Q: Which surface of the target does the binder cover? The target is a pyruvate/ketoisovalerate oxidoreductase catalytic domain-containing protein from Candidatus Portnoybacteria, and its partner is a 66-residue minibinder.

Target sequence: MKVEILLVGEGGQGVQTLGDILAKAAYNDGYWPYSKCGYTPAARGGEVIASVIIADETQIYPLVEKADYIFILSRNESLEFVKNKITEKTRIVSVDAAFPKTIKIKHPIIVKNEDKEIPLNIFMLKIIQKIITVPSTKSVEKAIQDILGKKRVEREKN

Starting binder: MSEEEIGRFLFEALDKIADEIGDDEIYNKLAILLLNNFDEFVKKGIETEEEAIKLLKEIVEEIKKQ

Predicted complex (target, then binder):
Amino acid sequence: MKVEILLVGEGGQGVQTLGDILAKAAYNDGYWPYSKCGYTPAARGGEVIASVIIADETQIYPLVEKADYIFILSRNESLEFVKNKITEKTRIVSVDAAFPKTIKIKHPIIVKNEDKEIPLNIFMLKIIQKIITVPSTKSVEKAIQDILGKKRVEREKN
Amino acid sequence: MSEEEIGRFLFEALDKIADEIGDDEIYNKLAILLLNNFDEFVKKGIETEEEAIKLLKEIVEEIKKQ
Repeated sequence: MKVEILLVGEGGQGVQTLGDILAKAAYNDGYWPYSKCGYTPAARGGEVIASVIIADETQIYPLVEKADYIFILSRNESLEFVKNKITEKTRIVSVDAAFPKTIKIKHPIIVKNEDKEIPLNIFMLKIIQKIITVPSTKSVEKAIQDILGKKRVEREKN
Repeated sequence: MSEEEIGRFLFEALDKIADEIGDDEIYNKLAILLLNNFDEFVKKGIETEEEAIKLLKEIVEEIKKQ
């Protein structure tokens, strides 16, 4: 079993954190996760693409070759950088409906975050948990607490 | 727990009827209904992809009547 995921957005939206939560949850479930976050080569606007691989065995070459899922928080134009990884089986879930005309998207799911108090990456994480079967919901909840709850107590410094 | 398994049935069923729906707006309304009411769909006790397909087709017909 191997699930290949791309997370698309920009700096400040918590794309790397989203990937880290998924990977940590998968590790806690006993899988072999990989998570890597990088900015696009354009160096403009801070476009960010994270790659997450969840497998039941270790990967010698952890590279998203054909995405099973692409979750887009913003910057739909960034799909141009990964269009060779999109297949007819790729499920795309996006906050924005504006896709590049050069890329054929089959049945994307367009979502809208209407709760302003929920960070966009957490909003998308809740959607991910309903659509994919790994990692488990319990492990995701624990990973959220471990990653976000471990922030230093900068303001509450005694 | 079977929530992840029920979610898989729901979204696999969605994929299987997507071309039959044909209308992207109806498809997205159905997808959003699933996401926004996920716990309610889980409680229905759907055990097979075929049960999920039947339910989703009924909802598509309700959306078309609006």

A: Two binder helices cover a hydrophobic patch formed by the target's Ile109 and Val111, on a strand, and Ile127 and Ile131, on a helix. Around it lie the target's Arg91, Lys106, His107 and Lys130, and a loop running from Ile132 toward Thr137. All structures and shifts in binding here are computed predictions, not measurements. Each candidate is compared with the baseline, the best design so far.

Q: What does L35I do in the binder's second helix?

A: It scores about level with the baseline, so Leu35 stays. Leucine rests against the target's Ile127, Lys130 and Ile131. Isoleucine keeps the Ile127 contact and the backbone hydrogen bond to Lys130, which seems to be enough for a hydrophobic side chain of the same size.

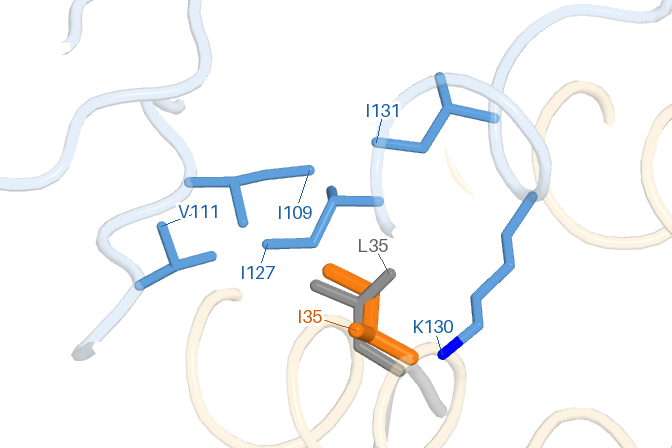
L35I, with the old side chain gray, the new one orange, and target residues including Ile127, Lys130 and Ile131 blue. Each close-up shows one of several predicted models, with close polar atoms joined by dashes; only those that persist from model to model count as bonds in the text.

Q: And F11L together with I32V?

A: That candidate scores below the baseline. In the first helix, binder Phe11 spans the target's Ile109, Lys130 and Ile131, of which leucine reaches only Ile131. Binder Val32 loses the contact with target Val111 and merely grazes Ile110, while binder Leu35 leaves target Ile127. The smaller side chains probably underfill the patch, though their effects cannot be separated.

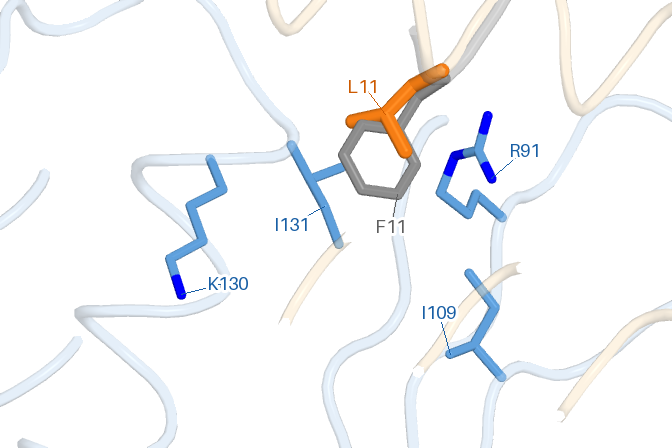
F11L beside target Arg91, Ile109, Lys130 and Ile131.

Q: How about F11E with N28Y?

A: The pair scores far below the baseline, and the binder cannot be placed reliably. Glutamate would bring a charge to the hydrophobic patch, and tyrosine might break binder Asn28's hydrogen bond to the backbone of target Ile110. Either could be responsible.

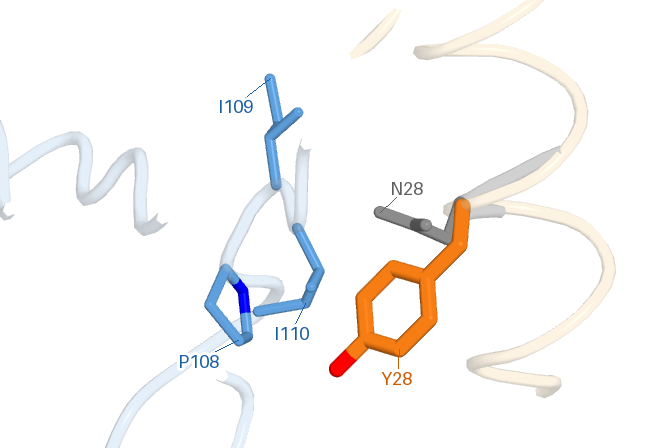
N28Y laid onto the earlier design's pose, near target Pro108, Ile109 and Ile110.

Q: What comes of combining D15Q and Y27D?

A: This falls far below the baseline. Binder Asp15's salt bridge to target Arg91 becomes a neutral hydrogen bond with some packing. Binder Tyr27 lies against target His107 and Ile109 and bonds to the His107 backbone, whereas aspartate only brushes His107. Losing the ring's coverage, the salt bridge or both may explain it.

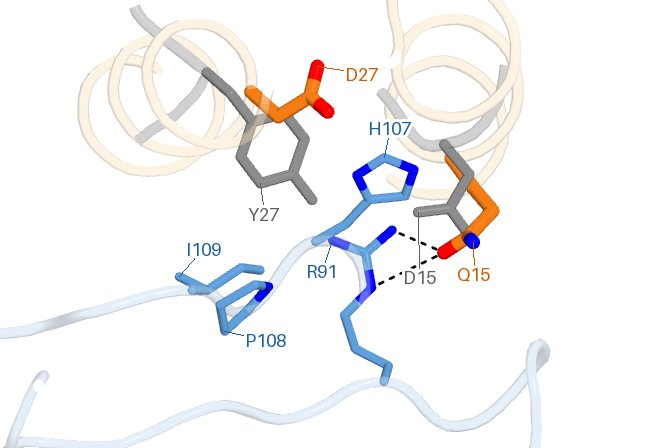
Y27D and D15Q with target Arg91, His107, Pro108 and Ile109.

Q: What about F11D plus F38A?

A: It scores far below the baseline, with no trustworthy bound arrangement. The binder gives up both the Phe11 ring on the hydrophobic patch and the Phe38 ring against target Lys130. Burying aspartate is generally costly, but this candidate does not isolate that effect.

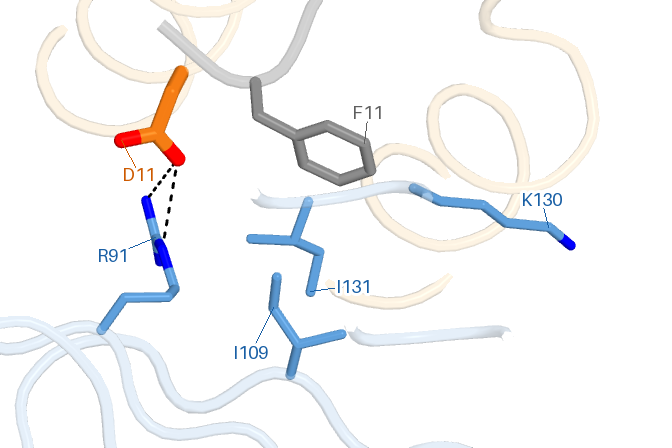
F11D among target Arg91, Ile109, Lys130 and Ile131.

Q: How does D19N fare?

A: It roughly ties with the baseline, and Asp19 is retained. Asparagine keeps the hydrogen bond to target His107 but loses the salt bridge to Lys106, suggesting that this charge pair contributes little.

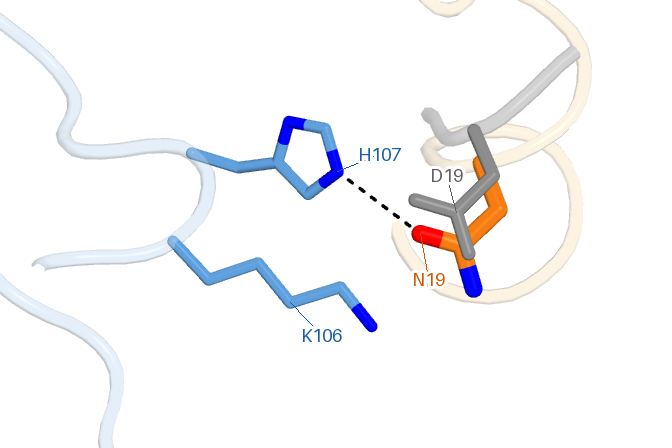
D19N next to target Lys106 and His107.

Q: And R8K with N28S?

A: Together they score far below the baseline, and the binder's placement is uncertain. In the baseline, binder Arg8 leans on target Thr133 and binder Asn28 bonds to the backbone of target Ile110. Lysine keeps the charge without arginine's flat end, and serine may be too short for that bond, but neither explanation is established.

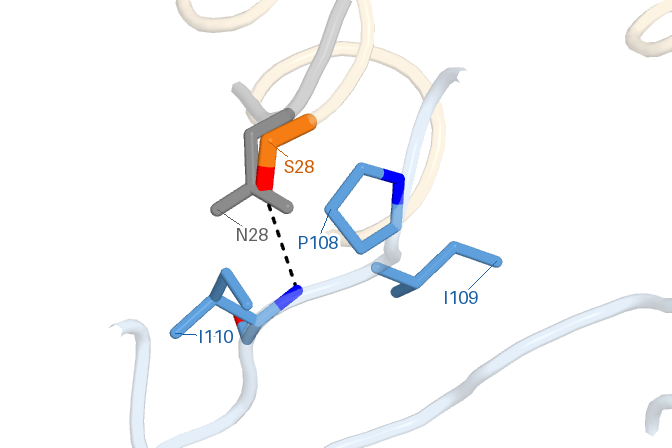
N28S alongside target Pro108, Ile109 and Ile110.

Q: What does E4Q do, near the start of the first helix?

A: It scores above the baseline and is carried forward. Glutamate touches target Thr133 and hydrogen bonds with Thr137. Glutamine bonds to the backbone of Ile132, Pro135 and Thr137 while nestling against Thr133 and Ser136. Its amide can donate hydrogen bonds as well as accept them, which probably suits the loop's carbonyl groups. Binder Phe11 also gains packing against target Arg91.

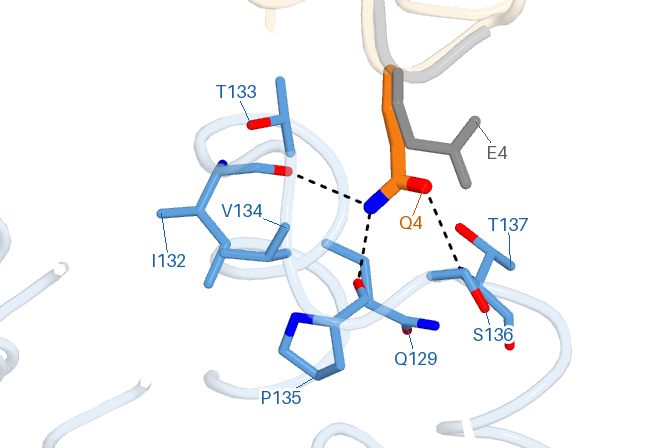
E4Q with target Gln129 and the stretch from Ile132 to Thr137.

Q: With Gln4 in place, what about F11L alone?

A: The candidate lands far below the baseline. Leucine keeps target Ile131 but loses Arg91 and Ile109. Binder Tyr27 also parts from target Ile109, and binder Leu35 from target Ile127, so the phenylalanine ring appears to support its neighbours' packing too.

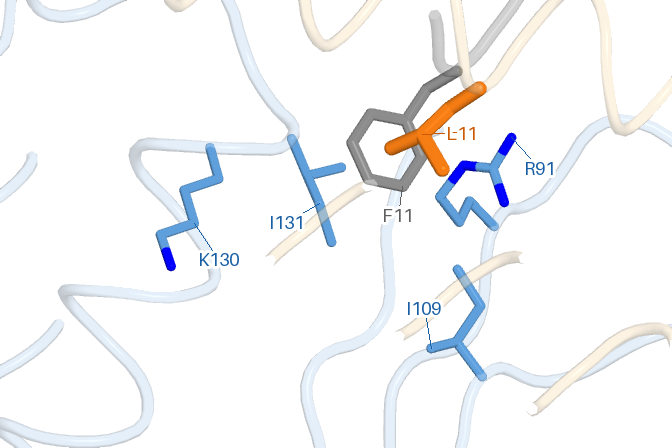
F11L shown with target Arg91, Ile109, Lys130 and Ile131.

Q: What happens with D15M and Y27R?

A: This pair scores above the baseline, and both changes are kept. Binder Met15 trades a salt bridge for packing against target Arg91 and Ile109, while binder Glu12 takes over the pairing with Arg91. Binder Arg27 leaves target Ile109 but lies along His107, bonding to it and to the Pro108 backbone. The gain comes despite binder Phe11 losing target Arg91 and binder Leu35 losing target Ile131. This candidate alone cannot apportion the credit.

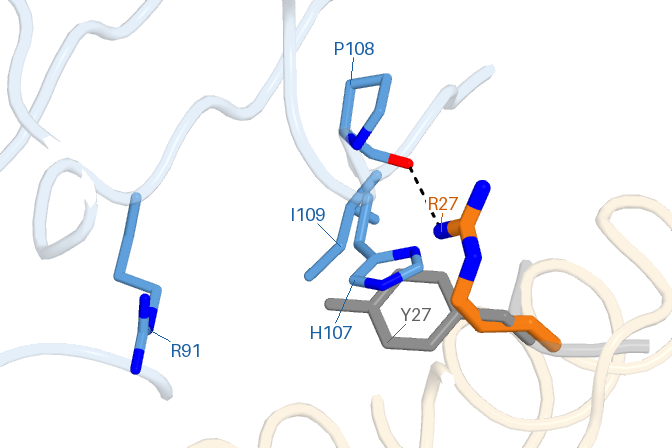
Y27R near target Arg91, His107, Pro108 and Ile109.

Q: What if R27Y puts the tyrosine back?

A: It scores on a par with the baseline, so Arg27 remains. Tyrosine recovers its bond to the target's His107 backbone and its contact with Ile109, which binder Met15 now loses. Since either residue serves at position 27, D15M probably accounts for the preceding gain, perhaps by packing along target Arg91 while binder Glu12 supplies the opposite charge.

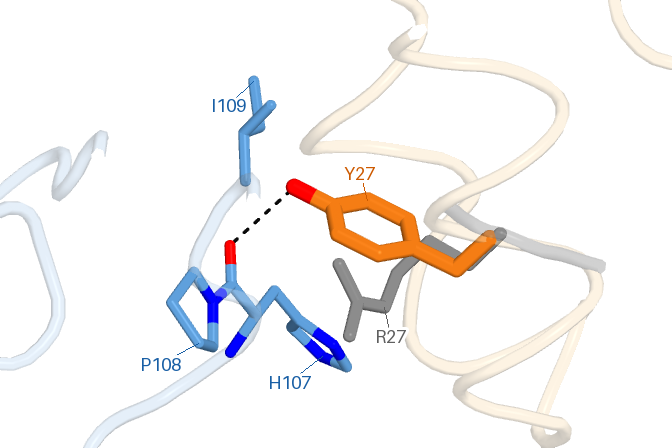
R27Y beside target His107, Pro108 and Ile109.

Q: How do E12S and R27P do together?

A: They come in below the baseline. Serine scarcely reaches target Arg91, removing the salt bridge, and proline makes no lasting contact with the target. Proline may also disturb the second helix. A new hydrogen bond from binder Asp24 to target His107 apparently fails to offset the combined losses.

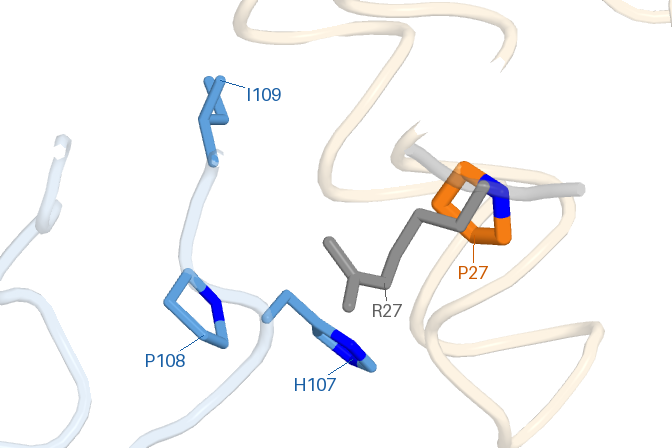
R27P with target His107, Pro108 and Ile109.

Q: And A18Y, in the first helix?

A: That change scores far below the baseline. Like alanine, tyrosine touches target His107, and it adds a bond to the Pro108 backbone, while binder Asn36 gains one to the backbone of target Lys112. However, binder Arg27 and Asn28 lose their bonds to the target backbone, and binder Ala31 leaves target Ile109. The large ring plausibly shifts how the second helix meets the strand.

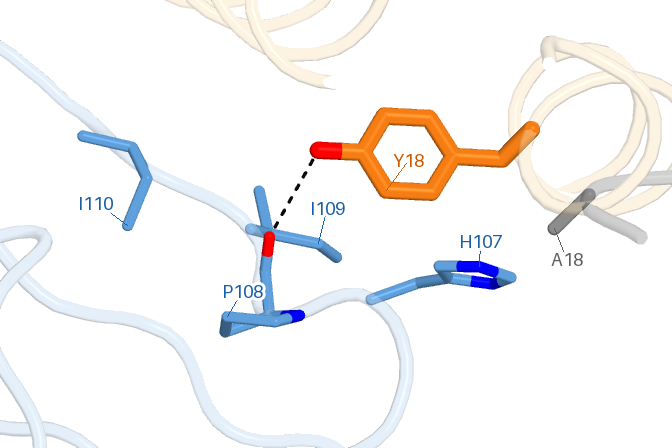
A18Y near target His107, Pro108, Ile109 and Ile110.

Q: What about I32Y paired with L35A?

A: The result is far below the baseline, without a dependable predicted complex. Tyrosine may crowd the spot where binder Ile32 meets target Val111, and alanine would lack leucine's reach toward target Ile127 and Lys130. Their separate costs are unknown.

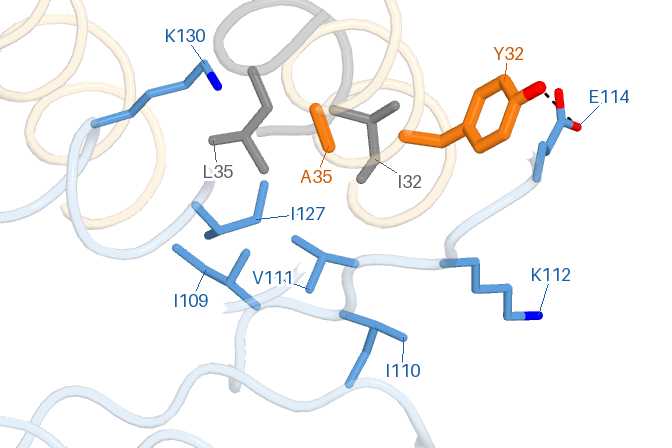
L35A and I32Y with target residues including Val111, Lys112, Ile127 and Lys130.

Q: What does F38Y do?

A: It scores far below the baseline. Both rings sit against target Lys130, and they differ only by a hydroxyl group. The contacts do not explain the drop.

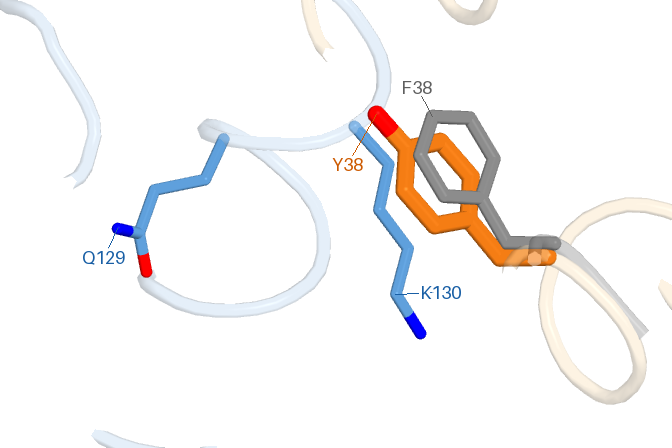
F38Y next to target Gln129 and Lys130.

Q: How does L35S compare?

A: Serine puts the candidate far below the baseline. It touches target Val111 instead of Ile127 and Lys130. Binder Arg8 and Phe11 gain contacts with target Lys130, and binder Ile32 with target Lys112, but binder Gln4 loses part of its hold on the loop and binder Arg27 its bond to target Pro108. Given that isoleucine is tolerated, position 35 seems to need hydrophobic bulk.

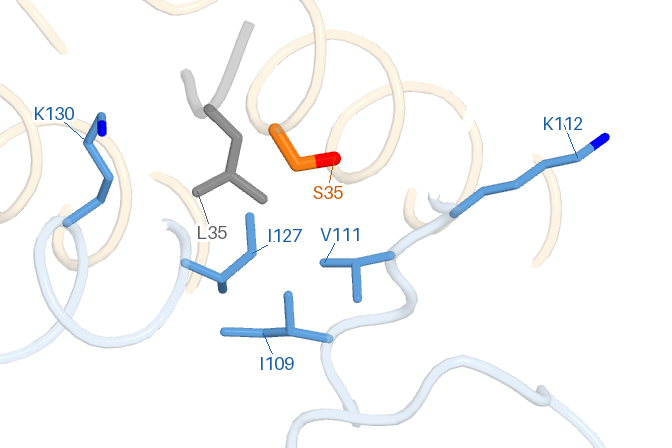
L35S among target Ile109, Val111, Lys112, Ile127 and Lys130.

Q: And Q4E combined with F38Y?

A: This scores far below the baseline, and no binding position emerges with confidence. Glutamate cannot donate glutamine's hydrogen bonds to the target loop. F38Y is already costly alone, however, so the share due to Q4E is unclear.

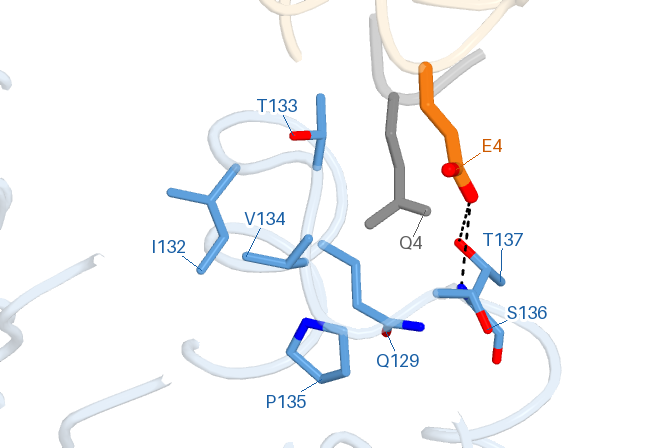
Q4E beside target Gln129 and residues Ile132 through Thr137.

Q: What about Q4N with R8D?

A: These also score far below the baseline. Binder Asn4 bonds to the backbone of target Gln129 and Ile132, missing Pro135 and Thr137. Binder Asp8 only skims target Lys130, Ile131 and Thr133. Elsewhere, binder Leu35 regains target Ile131 and binder Met15 loses target Ile109. Shorter reach at either changed position could matter, as could the reversed charge.

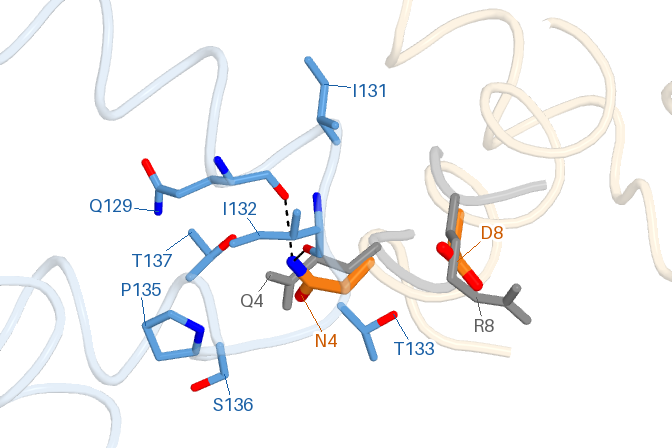
Q4N and R8D with target residues including Gln129, Ile132, Thr133 and Thr137.

Q: How does Q4T fare?

A: Threonine scores far below the baseline. It keeps the contact with target Thr133 but none of glutamine's bonds to the backbone. Polarity alone seems insufficient here without the length to reach those groups.

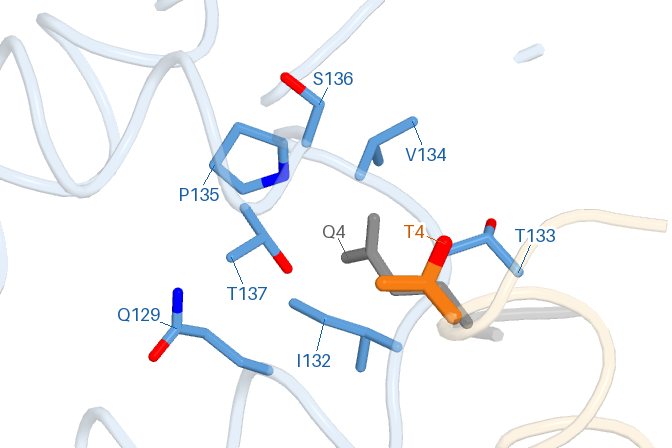
Q4T near target Gln129 and the segment from Ile132 to Thr137.

Q: Which design is best overall?

A: The one carrying E4Q, D15M and Y27R. It scores far above the starting design in predicted binding, and its interface is modelled with confidence.

Its sequence: MSEQEIGRFLFEALMKIADEIGDDEIRNKLAILLLNNFDEFVKKGIETEEEAIKLLKEIVEEIKKQ

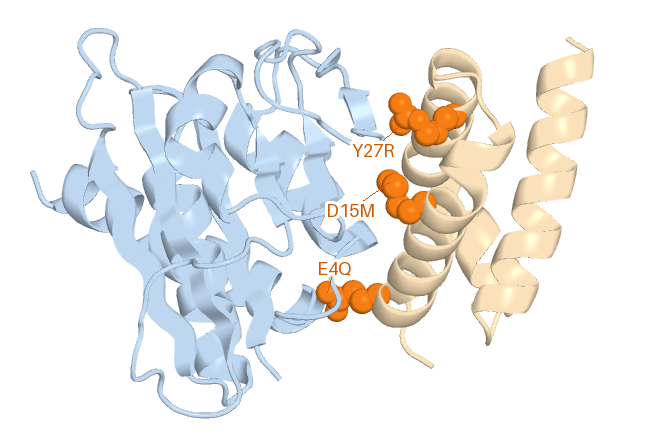
The whole complex, with the target pale blue, the binder pale orange, and the E4Q, D15M and Y27R side chains as orange spheres.

Q: What does this target want from a binder?

A: The predictions favor a hydrophobic centre with well-placed hydrogen bonds around it. On the binder, that means Phe11 over target Ile109 and Ile131, leucine or isoleucine at 35 against target Ile127, and Phe38 against target Lys130. Position 4 does best with glutamine, whose long amide reaches the target loop's backbone. Methionine is favored at 15, with binder Glu12 pairing with target Arg91.

There is latitude near target His107, where binder position 27 takes arginine or tyrosine and position 19 takes aspartate or asparagine. Keeping binder Arg8, Glu12, Asn28 and Ile32 is prudent, though the evidence comes only from paired changes. The predictions argue against leucine at 11, threonine at 4, serine at 35 and tyrosine at 18 or 38, and, less directly, against acidic residues at 11 and aspartate or proline at 27.